The target is a PB1 domain-containing protein from Opisthorchiidae, possibly a single domain of it: MPVVKIHLKLPEPKKPEVCRWTPNKPLNDLTIKDIHNRCEKMDDGTYDNYSIRWNDGTDMCLITNNDQLREAIRLQRAKIKDTEEEFSFYVEAHPPVKSAGGRPAARPR

The starting binder is an antibody Fv, with heavy-chain and light-chain variable domains: VH: QVQLQQSDAELVKPGASVKISCKASGYTFTRYVMHWVKQKPEQGLEWIGYIYPGNGATKYNEKFKGKATLTADKSSSTAYMQLNSLTSEDSAVYFCKMNGKHYWGQGTTLTVSS VL: DIVMTQSQKFMSTSLGNRVSVTCKASQNLDIVIAWFQQKPGQSPKTLIYSDSNRASGVPDRFTGSGSGTDFTLTINNVQSEDLAEYFCQQKSFGKLTFGGGTKLEIK

Backbone model:
Amino acid sequence: MPVVKIHLKLPEPKKPEVCRWTPNKPLNDLTIKDIHNRCEKMDDGTYDNYSIRWNDGTDMCLITNNDQLREAIRLQRAKIKDTEEEFSFYVEAHPPVKSAGGRPAARPR
Amino acid sequence: QVQLQQSDAELVKPGASVKISCKASGYTFTRYVMHWVKQKPEQGLEWIGYIYPGNGATKYNEKFKGKATLTADKSSSTAYMQLNSLTSEDSAVYFCKMNGKHYWGQGTTLTVSS
Amino acid sequence: DIVMTQSQKFMSTSLGNRVSVTCKASQNLDIVIAWFQQKPGQSPKTLIYSDSNRASGVPDRFTGSGSGTDFTLTINNVQSEDLAEYFCQQKSFGKLTFGGGTKLEIK
């Protein structure tokens, strides 16, 4: 099973964390929920709101569903084949937001 | 050292409301979610919901929406759970529980009796 | 949502034996598992968090293991003070779900 690197940005004043993770399933079977659960293990369990991105070489591309995740894995696999590079996801944790209106809370500076 | 100190046992009549407190110490209260959990005798544990004291955000188990209201007072590092329209089905031990490292309060026994 | 099932409600054993308390998830996700011990009349006590990490002060005879949908708390060299109920917990999207519990009796 390939190693996946998770780059987790936490709300200030906590510092960003990076971990190396070998999933217990094929990468093609990974889901958004798997990544969220891994991030909760990296953090002290505070957050239930995560934004997931991957770097396609030019842009930090958002992953919001399992189809986008599968595409990110497919494209990364092709780029890192026969290299020492690892699959990477860039995740930002957000404080819980109030549920009252469907608008995200304003981002802290 | 993390400590969650809950308020004393309550004996109340059906139809009343009760407010159970959970005073936190030994950590930064506003940075961790506080969960509330119900345990009836001879039954398992049920998640009620959580509050994030940093901004007051809450999430509830659908079963407890309308029954439970979660609040927090940052200045006293105290989380509160109010239970409304009490019936005998609300008789249970209620725990507060912080999400980091899974510390538990000692429990508050609620008895709803005619 | 994920349902956590502990199929064994009661288990009996003898001092010094090894027992395995099992917990099954309804979905194969990388869920965060914790294990708690609750003695009669007490609040739960954390044994294992984040799948396999022992909480401070927990003897090394308690181990957490498992992957996919099948998770196990193993108690080696069972002691008389291990008379308790054991339950698993998962967390996903901030929601907690508990297994139904397994009561361990010691003959």

The site combines a charged helix with neighbouring loops. The light chain covers the helix, where light-chain Asp30 forms salt bridges with target Arg38 and Lys41, and light-chain Lys91 pairs with target Glu40. The heavy chain lies against the target loop from Pro95 to Lys98 and also reaches target Gly45 and Asp48.

Residues are numbered sequentially along each chain, without an antibody numbering scheme. All structures and binding effects described here are computed, and none is measured.

## Design 1

The variant carrying heavy-chain p.Val33Leu and light-chain p.Asp30Trp loses much predicted strength against the starting design, which remains the current lead. Light-chain Asp30, in CDR-L1, rests against target Trp21 and Asp34 besides forming its salt bridges, whereas heavy-chain Val33 only grazes target Thr46 and Pro96. The variant cannot be placed reliably. Replacing a well-paired charge with a bulky ring is the likelier cause, although the edits are not separated.

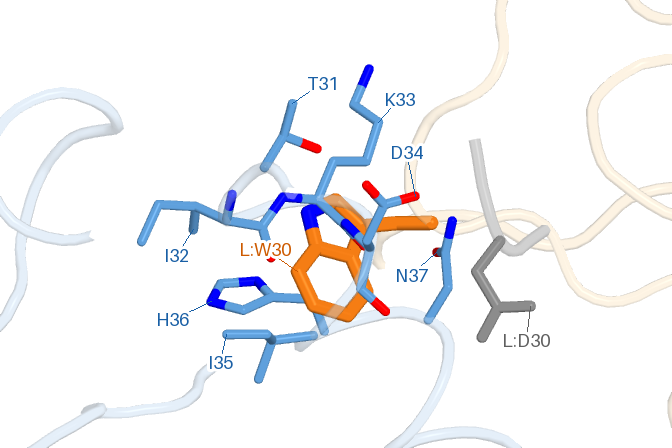
Light-chain p.Asp30Trp is overlaid on the earlier pose near target Lys33, Asp34 and Asn37, with the old side chain gray, the new one orange and target residues blue. Each close-up shows one of several predicted models, with close polar atoms joined by dashes; the text follows the consensus of the predictions, so the two can differ.

## Design 2

Heavy-chain p.Tyr52Val with p.Asn55Ile greatly weakens predicted affinity for the target. In the current lead's CDR-H2, Tyr52 lies against target Pro95 and Pro96, and Asn55 hydrogen bonds to the backbone of that same Pro96. The new contacts are uncertain, but valine lacks the flat ring that suits proline, and an isoleucine side chain cannot hydrogen bond.

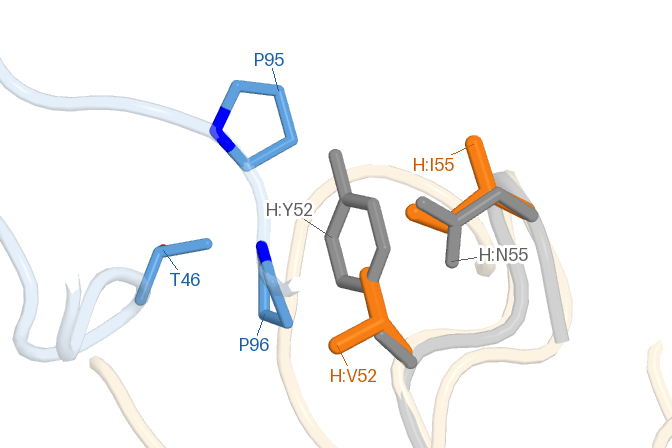
Heavy-chain p.Tyr52Val and p.Asn55Ile are overlaid on the earlier pose beside target Thr46, Pro95 and Pro96.

## Design 3

The predicted outcome of heavy-chain p.Gly100Tyr for target engagement is essentially no change, and the edit is not kept. This CDR-H3 glycine skims target Asp44, and the tyrosine merely skims target Thr46. Light-chain Ile31 loses its backbone hydrogen bond to target Lys41. The ring seems tolerated without finding a useful partner.

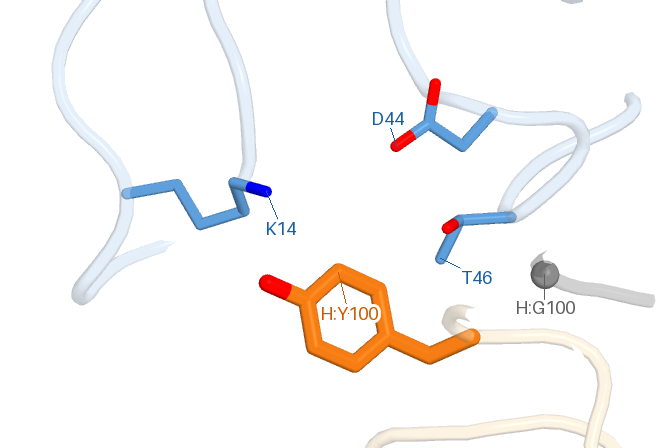
Heavy-chain p.Gly100Tyr is shown with target Lys14, Asp44 and Thr46.

## Design 4

With heavy-chain p.Tyr50Ser and light-chain p.Val32Ala, the modelled interaction loses strength against the current lead. Heavy-chain Tyr50 hydrogen bonds to target Asp48 and contacts Pro96, while light-chain Val32 sits against target Asn37, Glu40 and Lys41. Both edits shorten a contacting side chain, and serine probably cannot match tyrosine's reach. No dependable arrangement emerges, and this pair alone cannot show which edit matters.

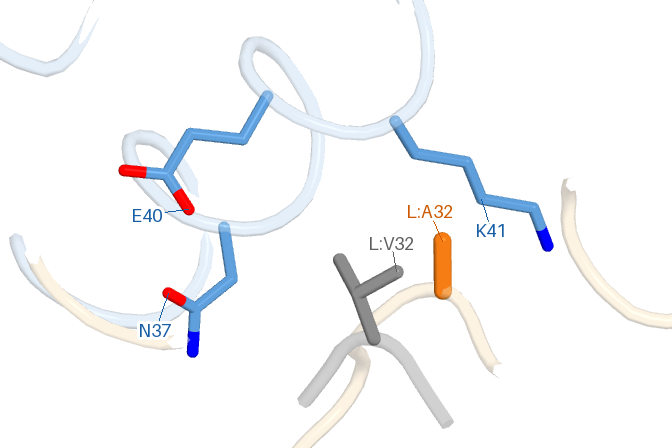
Light-chain p.Val32Ala is shown with target Asn37, Glu40 and Lys41.

## Design 5

Heavy-chain p.Lys59Met with light-chain p.Phe93Ile weakens predicted affinity. Heavy-chain Lys59 forms a salt bridge with target Asp48, whereas neutral methionine finds no lasting contact. In CDR-L3, Phe93 touches target Lys33 and His36; isoleucine keeps the former and adds a backbone hydrogen bond to target Glu40. Light-chain Asp30 also leaves target Trp21. The lost charge pair and reduced packing may both contribute.

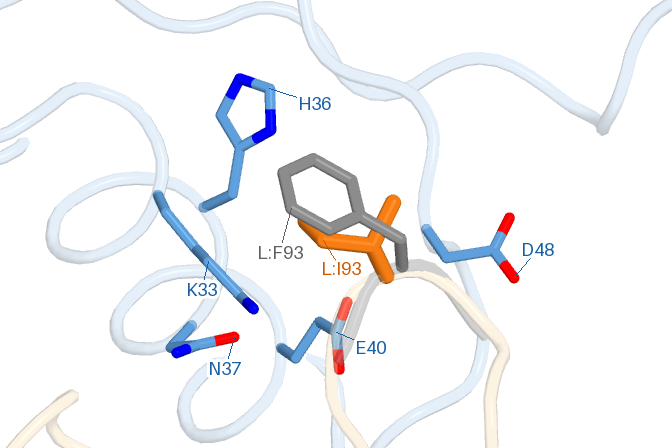
Light-chain p.Phe93Ile is shown with target Lys33, His36 and Glu40.

## Design 6

The computed outcome of heavy-chain p.Tyr50Met with p.Ala57Glu is a large loss of engagement. Methionine cannot reproduce the hydrogen bond from heavy-chain Tyr50 to target Asp48. Heavy-chain Ala57 nestles against target Pro96, Val97 and Lys98, where a long, charged glutamate may not fit despite the nearby lysine. The variant's own contacts remain unresolved.

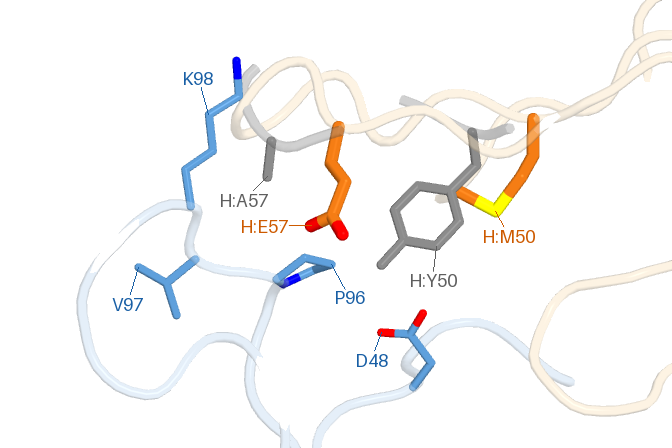
Heavy-chain p.Tyr50Met and p.Ala57Glu are shown with target Asp48, Pro96, Val97 and Lys98.

## Design 7

The interaction made with heavy-chain p.Tyr52Ile and light-chain p.Phe93Ser is predicted to be far weaker than the current lead's. Each chain gives up an aromatic ring, one facing target Pro95 and Pro96, the other target Lys33 and His36. Losing packing at both loop and helix could explain why the variant has no well-defined placement.

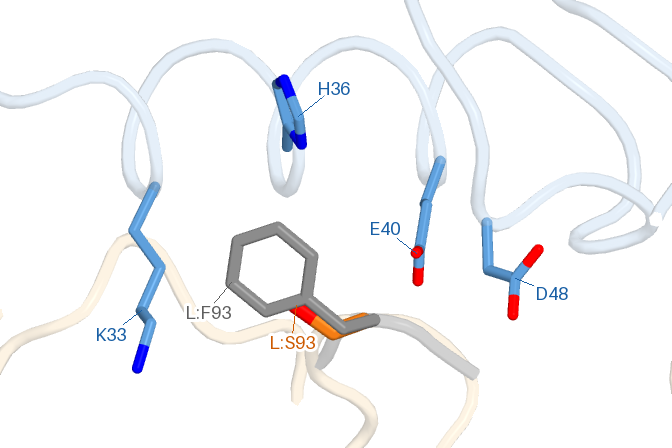
Light-chain p.Phe93Ser is overlaid on the earlier pose near target Lys33, His36 and Glu40.

## Design 8

Heavy-chain p.Tyr52His with p.Asn99Leu sharply weakens expected affinity. In CDR-H3, Asn99 hydrogen bonds to the backbone of target Gly45, which leucine's side chain cannot do. Histidine offers target Pro95 and Pro96 a smaller, more polar ring than tyrosine. Either change could be costly, and the modelled complex is too uncertain to distinguish them.

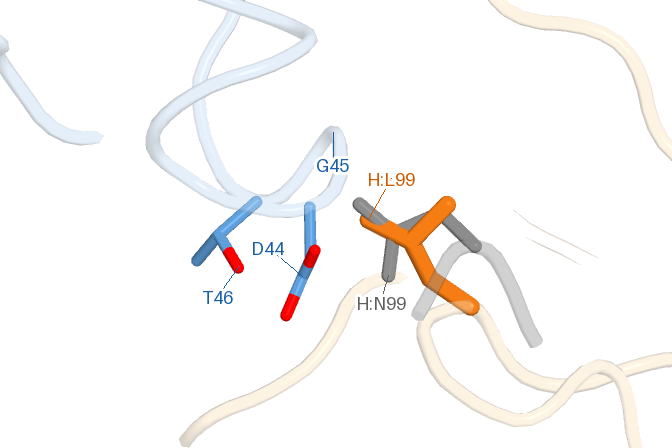
Heavy-chain p.Asn99Leu is shown with target Asp44, Gly45 and Thr46.

## Design 9

For heavy-chain p.Tyr52Phe with p.Ala57Gly, the predicted outcome is a loss of engagement. Phenylalanine preserves the ring that meets the target prolines but drops the hydroxyl. Glycine removes the methyl group lying against target Pro96 to Lys98 and may loosen CDR-H2. No trustworthy new contacts are available, but this surface appears sensitive even to modest trimming.

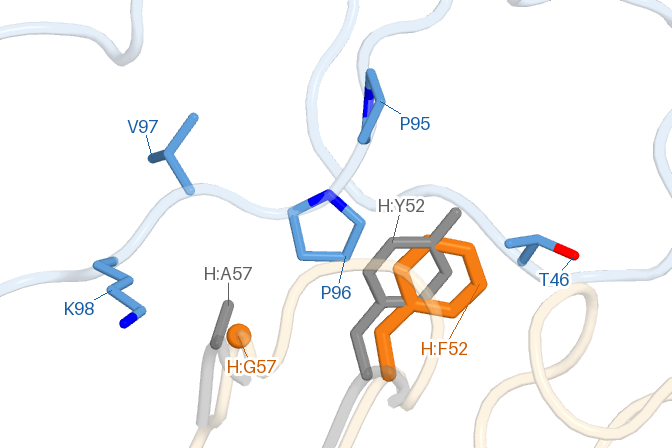
Heavy-chain p.Tyr52Phe and p.Ala57Gly are overlaid on the earlier pose beside target Pro95 to Lys98.

## Design 10

The variant with heavy-chain p.Tyr32Met and light-chain p.Val32Ile roughly keeps the predicted strength of the current lead and does not replace it. Heavy-chain Tyr32 only brushes target Thr46, and methionine makes no persistent contact. Light-chain Ile32 retains valine's packing against target Glu40 and Lys41, but not Asn37. Elsewhere, light-chain Asp30 gains a hydrogen bond to target Trp21 while heavy-chain Arg31 leaves target Pro13, so gains and losses may cancel.

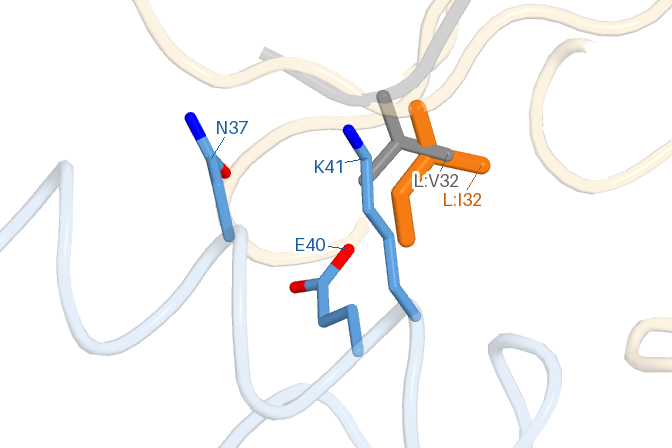
Light-chain p.Val32Ile is shown with target Asn37, Glu40 and Lys41.

## Design 11

Heavy-chain p.Asn55Leu with light-chain p.Ile31Ser greatly weakens computed affinity. Light-chain Ile31 bonds to target Lys41 through its backbone, which serine could in principle preserve. Leucine, however, lacks the amide linking heavy-chain Asn55 to the backbone of target Pro96. As in design 2, that bond is a suspect, though both designs carry another edit and neither yields a reliable geometry.

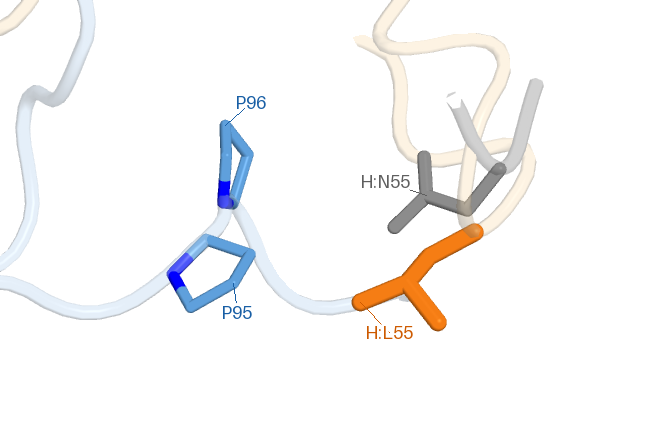
Heavy-chain p.Asn55Leu is shown with target Pro95 and Pro96.

## Design 12

The predicted outcome of light-chain p.Leu29Asn with p.Ser92Asp is improved engagement, and this design becomes the current lead. Light-chain Asn29 keeps leucine's packing against target Lys33 and adds a backbone hydrogen bond to target Asn37. Light-chain Ser92 has only glancing contacts with the helix, whereas aspartate lies against target Lys33 and forms a salt bridge with it. Together these polar contacts seem to outweigh the loss of heavy-chain Arg31 packing against target Pro13.

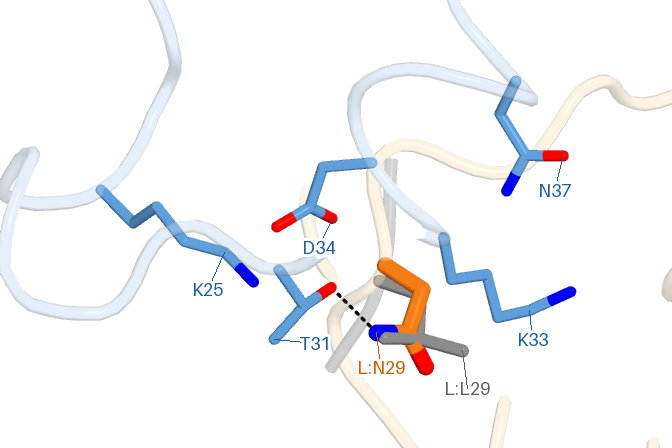
Light-chain p.Leu29Asn is shown with target Lys33, Asp34 and Asn37.

## Design 13

The interaction made by the light-chain p.Phe93Tyr variant keeps about the modelled strength of the current lead, and the edit is not carried forward. The ring still meets target Lys33 and His36 and now reaches target Arg107, while light-chain Asp30 loses its packing against target Trp21. The hydroxyl appears acceptable but brings no net benefit.

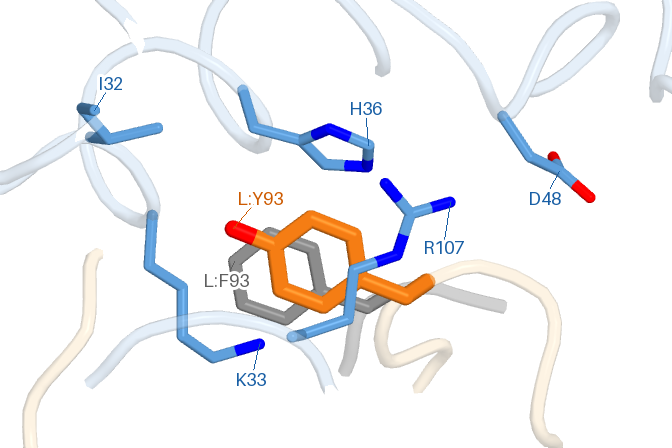
Light-chain p.Phe93Tyr is shown with target Lys33, His36 and Arg107.

## Design 14

Heavy-chain p.Tyr52Gly with light-chain p.Tyr49His weakens predicted affinity. Glycine reduces the packing against target Pro95 and Pro96 to a faint touch on the latter. In the light-chain framework, His49 turns a marginal contact with target Asp44 into a hydrogen bond. Heavy-chain Asn99 also gains a bond to the backbone of target Thr46, and light-chain Lys91 gains packing against target Glu40. These additions apparently cannot make up for the missing heavy-chain ring.

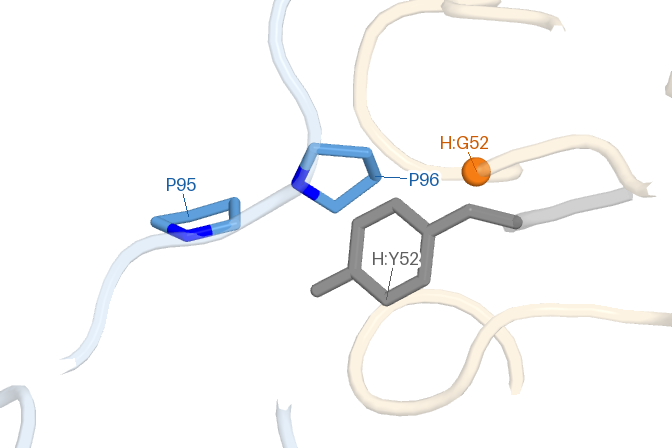
Heavy-chain p.Tyr52Gly is shown with target Pro95 and Pro96.

## Design 15

The computed outcome of light-chain p.Lys91Gln is a large loss of engagement. In the current lead, this CDR-L3 lysine forms a salt bridge with target Asp48 and hydrogen bonds to the backbone of target Gly45. Glutamine keeps the hydrogen bond but trades the bridge for packing against target Glu40. New contacts from heavy-chain Arg31 and Gly100 do not compensate. Removing the positive charge may leave neighbouring light-chain Asp92 unbalanced near an acidic target surface.

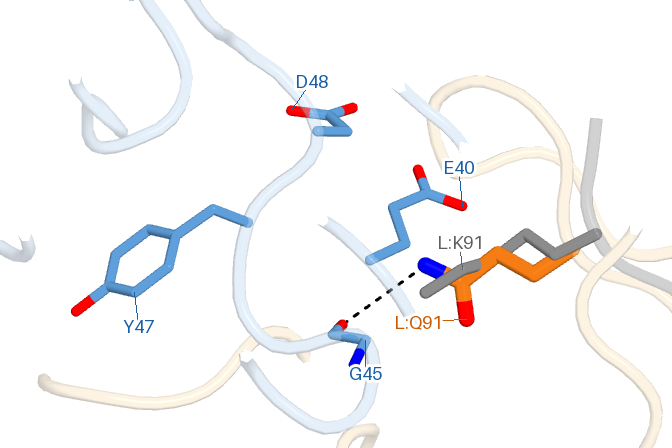
Light-chain p.Lys91Gln is shown with target Glu40, Gly45 and Asp48.

## Design 16

The light-chain p.Val32Ala variant gains predicted strength over the current lead and takes its place. Valine touches target Asn37 and Lys41, while alanine touches only the lysine. The contacts alone do not explain the gain, though a smaller side chain may let CDR-L1 settle against the helix. The result points to heavy-chain p.Tyr50Ser as the problem in design 4, with the caveat that the backgrounds differ.

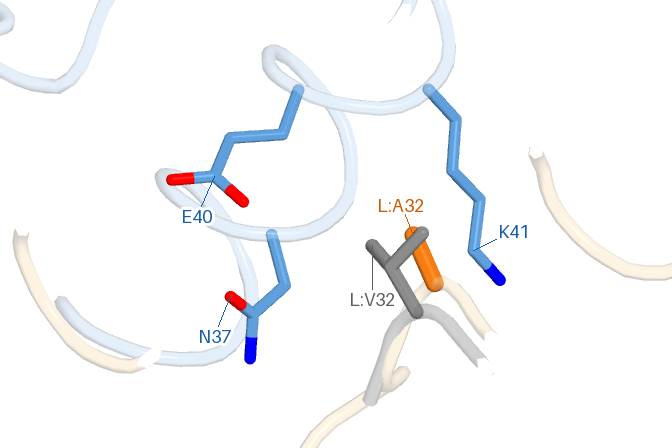
Light-chain p.Val32Ala is shown beside target Asn37, Glu40 and Lys41.

## Design 17

Light-chain p.Lys91Gln with p.Asp92Ser improves predicted affinity, and both edits are kept. In the current lead, light-chain Lys91 has no salt bridge to lose. Glutamine preserves its packing against target Glu40 and Gly45 and its bond to that glycine's backbone, and adds a hydrogen bond to target Glu40. The restored light-chain Ser92 exchanges a salt bridge with target Lys33 for a hydrogen bond to target Asn37. Light-chain Gln27, Ser50 and Asp51 gain contacts with target Lys33, Asp44 and Lys41, respectively.

The contrast with design 15 suggests that glutamine is favored when the adjacent negative charge goes too, although light-chain Ala32 is also present now and may contribute.

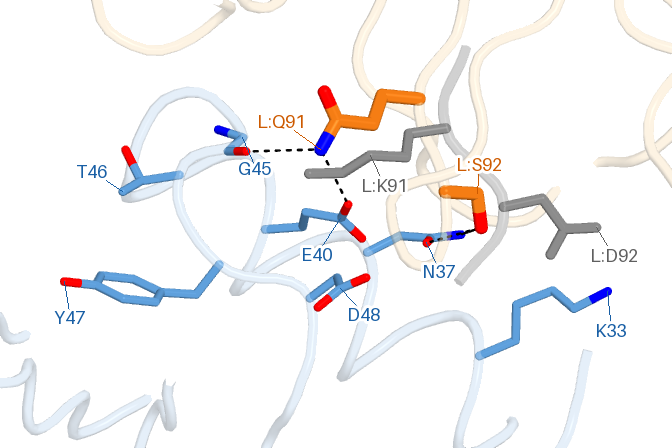
Light-chain p.Lys91Gln and p.Asp92Ser are shown with target Lys33, Asn37, Glu40 and Gly45.

## What the target asks of a binder

Design 17 is the best overall: VH: QVQLQQSDAELVKPGASVKISCKASGYTFTRYVMHWVKQKPEQGLEWIGYIYPGNGATKYNEKFKGKATLTADKSSSTAYMQLNSLTSEDSAVYFCKMNGKHYWGQGTTLTVSS VL: DIVMTQSQKFMSTSLGNRVSVTCKASQNNDIAIAWFQQKPGQSPKTLIYSDSNRASGVPDRFTGSGSGTDFTLTINNVQSEDLAEYFCQQQSFGKLTFGGGTKLEIK

It differs from the start by light-chain p.Leu29Asn, p.Val32Ala and p.Lys91Gln. Its predicted binding is far better, and its interface is modelled with confidence.

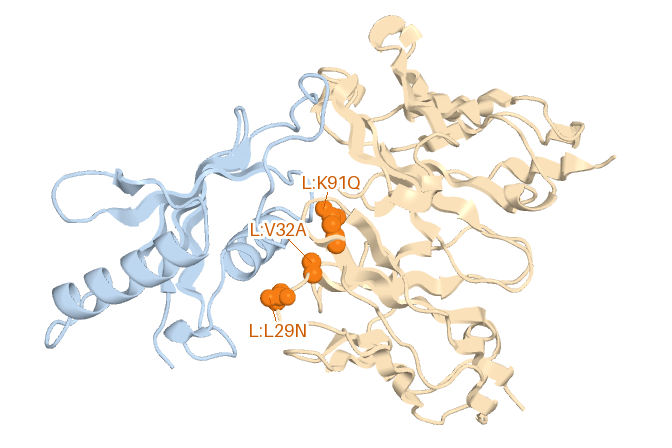
The final complex shows the target in pale blue and the binder in pale orange, with side chains that differ from the start as orange spheres.

Against the target's proline loop and Asp48, the predictions favor the original CDR-H2. That means tyrosines at heavy-chain positions 50 and 52, a hydrogen-bonding amide at 55, a compact alanine at 57 and a positive charge at 59. Heavy-chain Asn99 is also retained. All this evidence comes from paired edits, so individual contributions remain inferred.

Along the target's charged helix, the predictions favor a largely polar light chain: asparagine at 29, aspartate at 30 facing target Arg38 and Lys41, and a small alanine at 32. An aromatic ring at light-chain 93, either phenylalanine or tyrosine, suits target Lys33 and His36. Light-chain positions 91 and 92 are best chosen together, with neutral glutamine and serine the most favored pair tried.

The predictions argue against removing interface rings, replacing bonded polar side chains with hydrophobic ones, and leaving an acid at light-chain 92 without the lysine beside it.